The binder covers a largely acidic surface of Immunity protein 22 from Clostridium, where a run of aspartates lies beside a strand and a helix bearing glutamates, with several tyrosines around them. All structures and outcomes here are computed rather than measured, and changes in binding reflect how a structure prediction model rates each interface.

The target sequence is: MEIEGVVSLWGGNFNSIIELENYVSLGYTADGDQIYSKFANEFDFGHTDDDSIEYEFYKEQLVSIEVLLKSVSYSEIISDRFKNLLGKNKFDKPVNAIVLLYDYKHEEDIISSDNVKYIGCVSYL

The starting design, a 66-residue minibinder, is: SLREEAQEALRQIKAQPEEGIEERAASLMALIRRFKEEDPPRAKRIYRRLERFFRLTGREFPFPLN

Predicted complex (target, then binder):
């Protein structure tokens, strides 16, 4: 569901930044119709904007929320809010990649895929 | 809005990348720099998508964001 001012977070493990980039990439037909990313298809988002997705890749697996979110937009605000949401400063499992979807609250029954697991949604305002 | 203009320009580049892509990307960079004054995080994300599109399609990307 599109909700301005929130961000949804996923964590996962990829063999390379190229695999992560291919996973989240959006395409377009010559007529201008969006070709959904593999990410969008796995979680059934449908249409997304190029500027609504943010991701980071790390060369090792990490668990710390603050470390994993250090370089993302609104990092201090959303790190605190994800810590409060989870009740701790750690993901349940080590991950080497994160994906953020801005202005979208994930409410689907699909929590995980072979690639990423949904962590939660917080406000970045 | 600058956001809508920049998003549309990026979408058109991705949909039809062959015709005048360097000139169209330069025009998009001008929009991104203006949009950066309004919303730096979103402008940066559009910039990264343009840069990654050039790289994924085997093109050199000569535009700094600054």
């Amino acid at each position: 569901m599109e909700i301005e001012g929130v961000v949804s977070l996923w964590g996962g493990n990829f063999n390379s930044i190229i695999e992560l980039e291919n996973y989240v990439s959006l395409g377009y037909t010559a007529d201008g119709d969006q070709i959904y990313s593999k990410f969008a298809n796995e979680f059934d988002f449908g249409h997304t904007d190029d500027d609504s997705i943010e991701y980071e890749f790390y060369k090792e697996q990490l668990v710390s929320i603050e470390v994993l979110l250090k370089s993302v937009s609104y990092s201090e605000i959303i790190s605190d809010r994800f810590k409060n949401l989870l009740g701790k400063n750690k993901f349940d499992k080590p991950v080497n990649a994160i994906v953020l979807l801005y202005d979208y609250k994930h409410e689907e029954d699909i929590i995980s895929s072979d690639n990423v697991k949904y962590i939660g949604c917080v406000s970045y305002l | 809005s600058l956001r809508e203009e920049a998003q549309e320009a990026l979408r058109q580049i991705k949909a039809q990348p062959e015709e005048g892509i360097e000139e169209r990307a330069a025009s998009l960079m001008a929009l991104i720099r203006r949009f950066k004054e309004e919303d730096p995080p979103r402008a940066k994300r559009i910039y990264r998508r343009l840069e990654r599109f050039f790289r994924l399609t085997g093109r050199e990307f000569p535009f700094p964001l600054n």

The binder's first helix meets target Tyr28 and Asp49 to Asp51, while its arginine-rich third helix runs from target Tyr74 past Asp51 to Glu21. Each design is made from the incumbent, the best binder so far, and all substitutions are in the binder.

In Q7D+Q16V, the residues replaced are first-helix Gln7, hydrogen-bonded to target Asp51, and loop Gln16, bonded to the backbone of target Ala30. Engineered into the incumbent, the pair loosens predicted binding. No reliable pose emerges. An aspartate may be repelled by the target's acids, although the two effects cannot be separated.

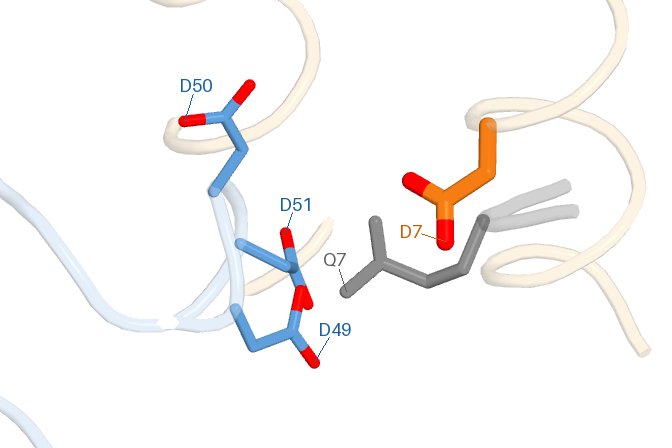
Q7D beside target Asp49, Asp50 and Asp51, with the old side chain gray, the new one orange and target residues blue. Each close-up shows one of several predicted models, with close polar atoms joined by dashes; a bond that most other predictions lack is treated as absent in the text.

Q7F changes only the glutamine that rests against target Asp51, and the result is predicted to be a far looser binder than the incumbent. Its placement is uncertain; a rigid ring may fit poorly here.

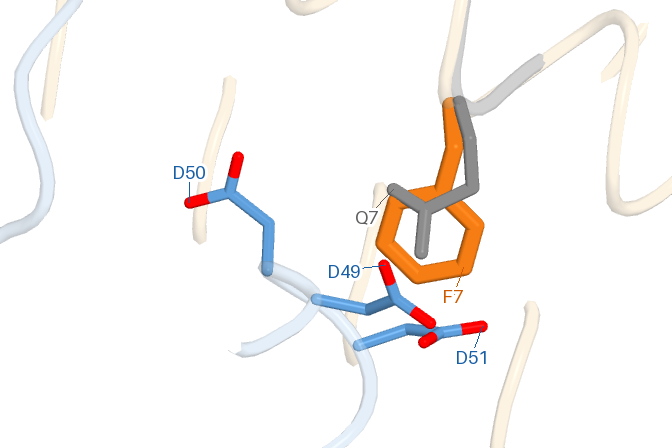
Q7F, laid onto the earlier pose, near target Asp49 to Asp51.

Q7L likewise gives up the hydrogen bond to target Asp51. This variant is predicted to bind far more strongly and becomes the incumbent. Leu7 lies against target Asp49, Asp50 and Asp51, suggesting that a moderately sized aliphatic group fits this stretch despite its charge.

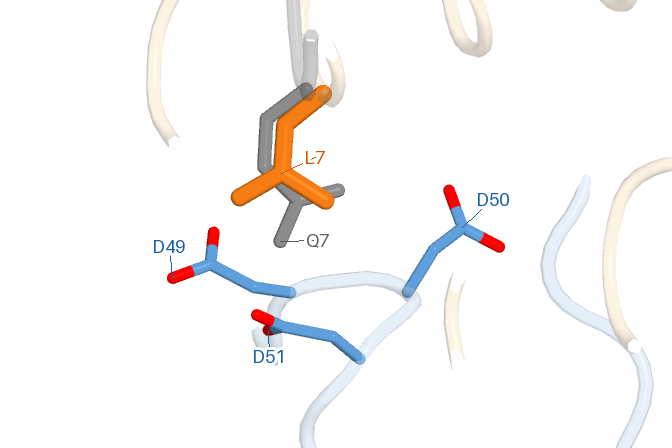
Q7L with target Asp49, Asp50 and Asp51.

L56H replaces a third-helix leucine that grazes target Glu21, Asn22 and Ser25. In this variant, modelled recognition of the target is much poorer. No dependable pose results, and the leucine's light contacts do not explain so large a loss.

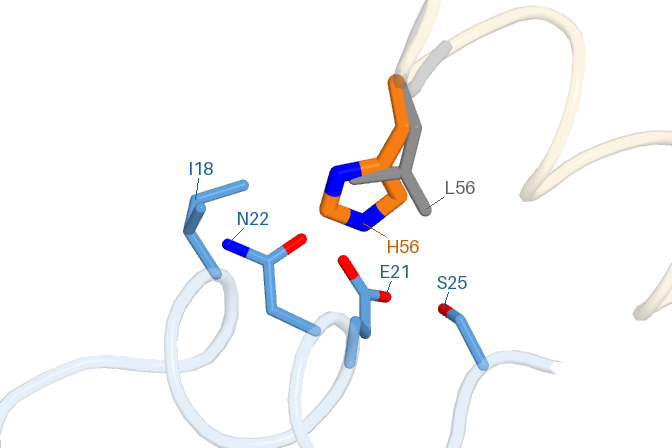
L56H, laid onto the earlier pose, near target Ile18, Glu21, Asn22 and Ser25.

Q16H alters the loop residue bonded to the backbone of target Ala30. With it in place, the target is predicted to be engaged about as well as by the incumbent, which stays. Histidine keeps the bond and leans on Ala30, apparently doing much the same job.

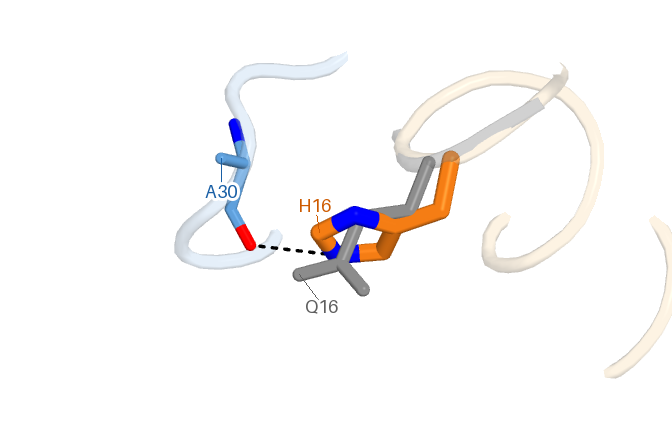
Q16H beside target Ala30.

R11F replaces a first-helix arginine lying against target Tyr28. Built into the incumbent, it tightens predicted binding and is carried forward. Phe11 contacts target Tyr28 and Gln34, plausibly benefiting from aromatic packing. Elsewhere, binder Arg49 gains salt bridges to target Glu21 and Asp50, while binder Lys14, Gln16 and Arg49 lose hydrogen bonds to the target backbone.

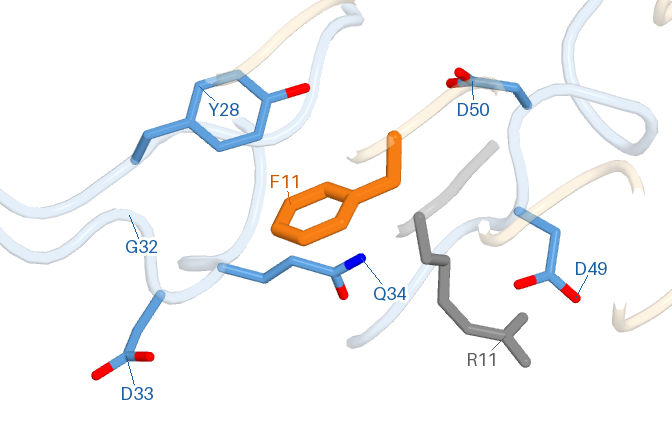
R11F among target Tyr28, Gly32 and Gln34.

R42I removes a third-helix arginine that forms salt bridges with target Asp51 and Asp103. The design is computed to be a far looser binder. It cannot be placed with confidence, probably because isoleucine offers no charge to pair with these acids.

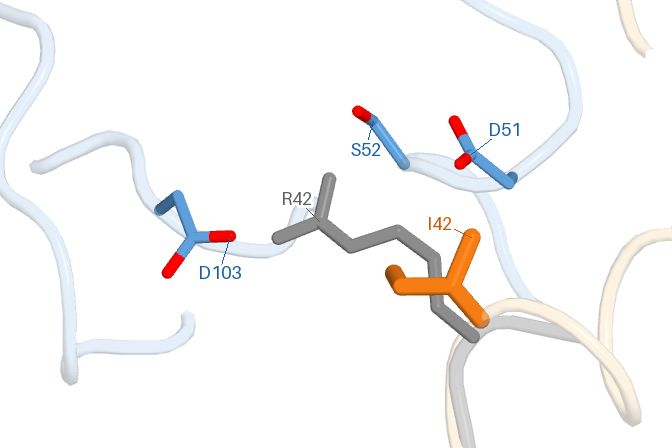
R42I, laid onto the earlier pose, near target Asp51 and Asp103.

L56W enlarges the leucine now resting on target Glu21. The variant is expected to bind less strongly than the incumbent. Trp56 contacts target Ile18 and Asn22 instead, and binder Arg49 loses its salt bridge to target Glu21, so the ring may disturb the local fit.

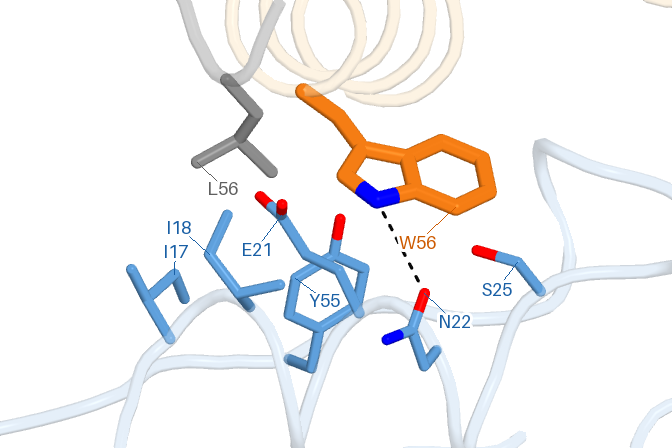
L56W with target Ile18, Glu21 and Asn22.

R45W replaces a third-helix arginine that hydrogen-bonds to the target's Ser73 and Asp51 backbone and lies along its Glu54 and Tyr102. Predicted recognition is much poorer in this variant. No trustworthy pose is found; tryptophan presumably cannot reproduce arginine's reach, charge and hydrogen bonding.

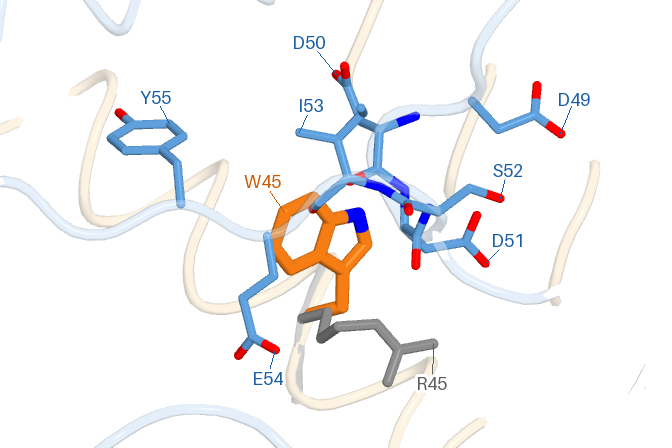
R45W, laid onto the earlier pose, near target Asp49 to Tyr55.

F11H exchanges the ring that contacts target Tyr28 and Gln34. With histidine in place, modelled engagement is far worse. His11 touches and hydrogen-bonds to Tyr28 but leaves Gln34, while binder Leu7 and Arg49 lose interactions with target Asp50. The new bond apparently cannot offset these losses.

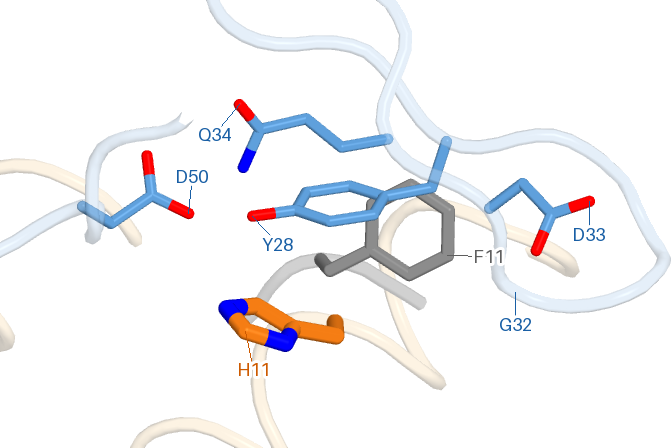
F11H with target Tyr28, Gln34 and Asp50.

R52S shortens a third-helix arginine that contacts target Tyr55 and pairs with target Glu56. Introduced into the incumbent, it tightens predicted binding and is kept. Ser52 hydrogen-bonds to target Glu21 and Tyr55, and binder Lys14 and Lys44 gain bonds to the backbones of target Leu26 and Ser71, respectively. A small polar residue may let the helix settle better.

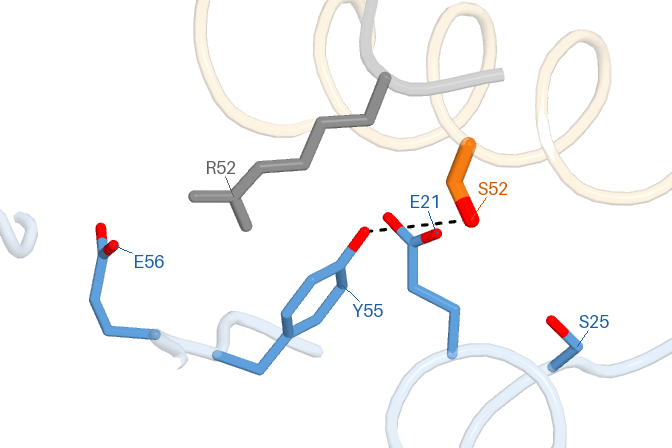
R52S among target Glu21, Tyr55 and Glu56.

Q16H recurs in this background, where Gln16 has no persistent target contact. The result is predicted to be about as tight a binder as the incumbent and is not adopted. His16 also finds no lasting partner, which probably explains the indifference.

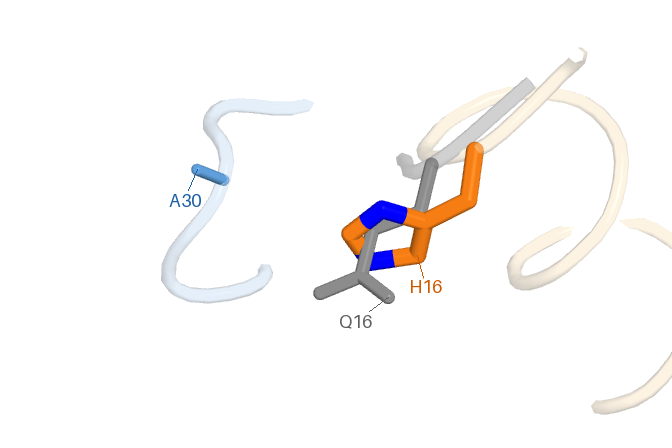
Q16H near target Ala30.

A15L extends a first-helix alanine that only brushes target Tyr28 and Thr29. The variant is computed to bind about as strongly as the incumbent, so alanine stays. Leu15 reaches target Ala30, a contact that seems to add little.

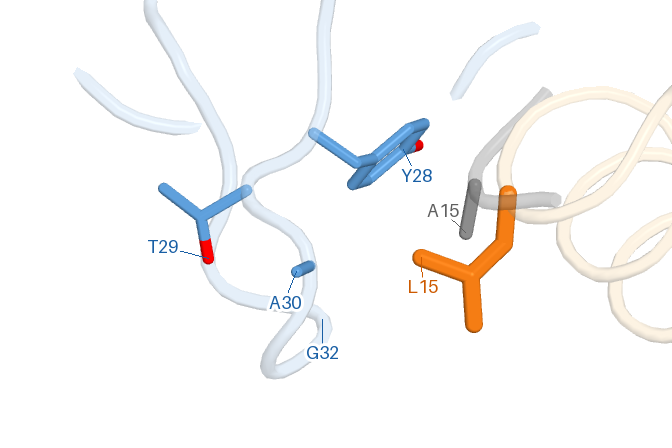
A15L with target Tyr28, Thr29 and Ala30.

R3Y+L10Y replaces first-helix Arg3, salt-bridged to target Asp49 and Asp51, and Leu10, which rests on target Asp50. In this variant, predicted recognition is far poorer. Tyr3 and Tyr10 hydrogen-bond to target Asp51 and Asp50, respectively, but Arg3's salt bridges disappear, as does that between binder Arg42 and target Asp103. Lost charge pairing is a plausible cause, though neither substitution is tested alone.

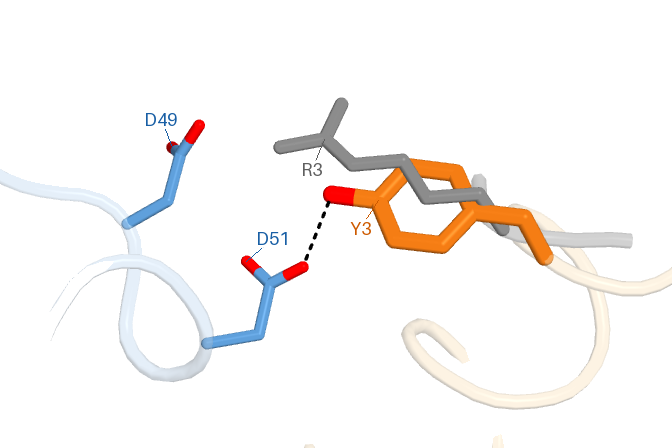
R3Y beside target Asp49 and Asp51.

F11R+K14R changes Phe11, now against target Tyr28 and Gly32, and first-helix Lys14, which contacts the target's Tyr28, Asp50 and Leu26 backbone. With both in place, the target is predicted to be engaged better, and this design becomes the incumbent. Arg11 retains the Tyr28 contact, while Arg14 keeps the lysine's interactions and adds packing against Leu26. That packing may help, since Arg11 earlier ranks below phenylalanine, but the gain can be assigned only to the pair.

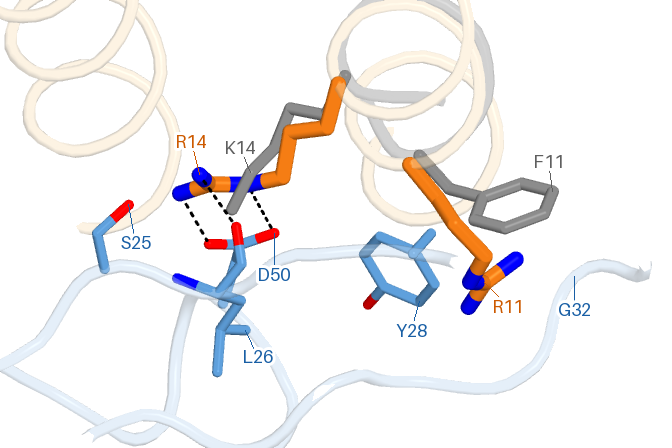
F11R+K14R among target Leu26, Tyr28, Gly32 and Asp50.

R14V+R45I replaces Arg14, bonded to target Leu26 and Asp50, and Arg45, bonded to target Asp51 and Ser73. Engineered into the incumbent, the pair greatly loosens predicted binding. Val14 still touches target Tyr28, and Ile45 target Asp51, Glu54 and Tyr102, but the arginines' polar bonds are gone. Packing alone seems insufficient at one or both positions.

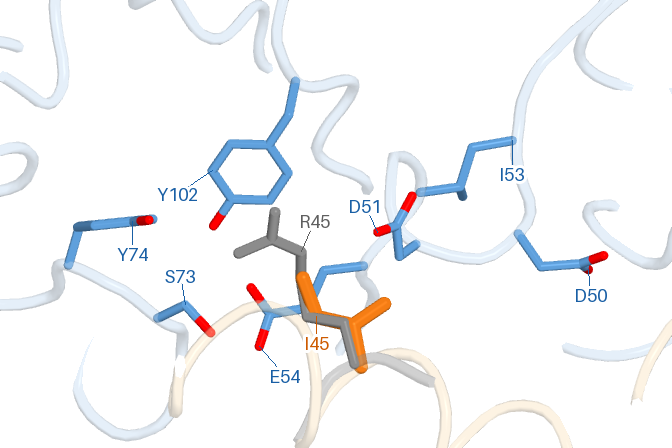
R45I with target Asp51, Glu54, Ser73 and Tyr102.

R48K alters a third-helix arginine that pairs with target Glu56 and bonds to the backbone of target Tyr55. The design is modelled as roughly as tight a binder as the incumbent, which is retained. Lysine makes the same interactions, suggesting that either cation serves.

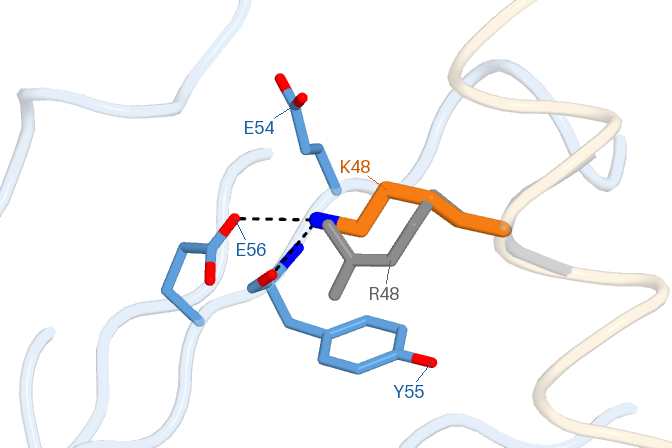
R48K beside target Glu54, Tyr55 and Glu56.

D39P+L56F changes loop Asp39, which skims target Tyr74, and Leu56, now seated against target Ile18, Glu21 and Asn22. The variant is predicted to bind far less strongly. Its pose is unresolved; proline may distort the loop, the ring may fit badly, or both.

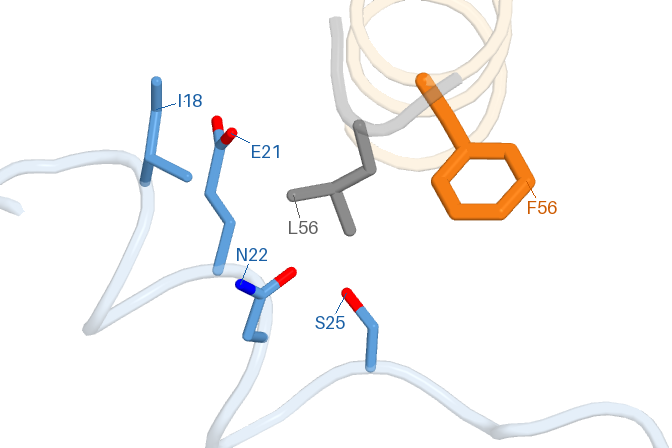
L56F near target Ile18, Glu21 and Asn22.

R45D reverses the charge of the arginine lying among target Asp51, Glu54, Ser73 and Tyr102. With aspartate in place, computed engagement is far worse. Asp45 scarcely reaches target Asp51, Ser52 and Ile53, the binder shifts, and its Arg3 loses its salt bridges. Repulsion and a shorter reach are the likely causes.

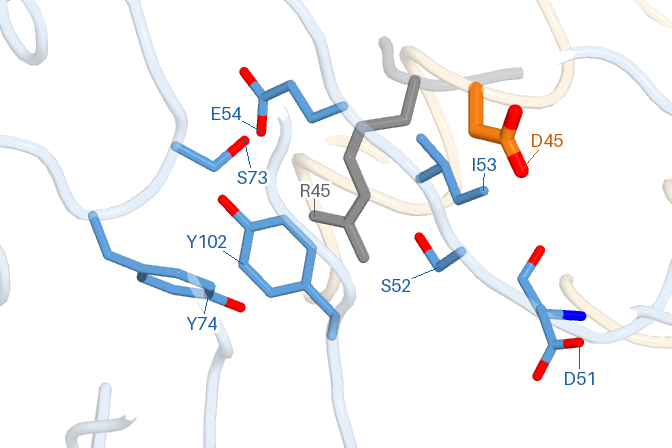
R45D with target Asp51, Ser52, Ile53 and Glu54.

The best design of the series is Q7L+K14R+R52S, with position 11 back at arginine. It is predicted to bind far better than the start, through a confidently modelled interface.

Its sequence is: SLREEALEALRQIRAQPEEGIEERAASLMALIRRFKEEDPPRAKRIYRRLESFFRLTGREFPFPLN

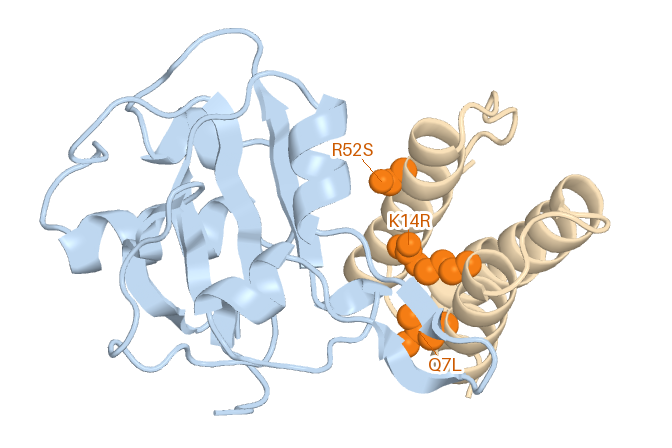
The final complex, with the target pale blue, the binder pale orange and side chains that differ from the start as orange spheres.

Overall, the predictions favor long, positively charged side chains around the target's aspartates. The evidence is clearest for binder Arg42 and Arg45; Arg3 and Arg14 are supported only by paired substitutions, and Arg49 only by its contacts. They also favor leucine at binder position 7, against target Asp49 to Asp51, and a small polar serine at 52 with leucine at 56, beside target Glu21. Binder position 11, on target Tyr28, suits phenylalanine, or arginine alongside Arg14. Position 48 accepts lysine or arginine, and the single substitutions at 15 and 16 matter little. The predictions disfavor hydrophobic or acidic replacements for Arg45, isoleucine at 42, histidine at 11, and the aromatic rings tried at 7 and 56.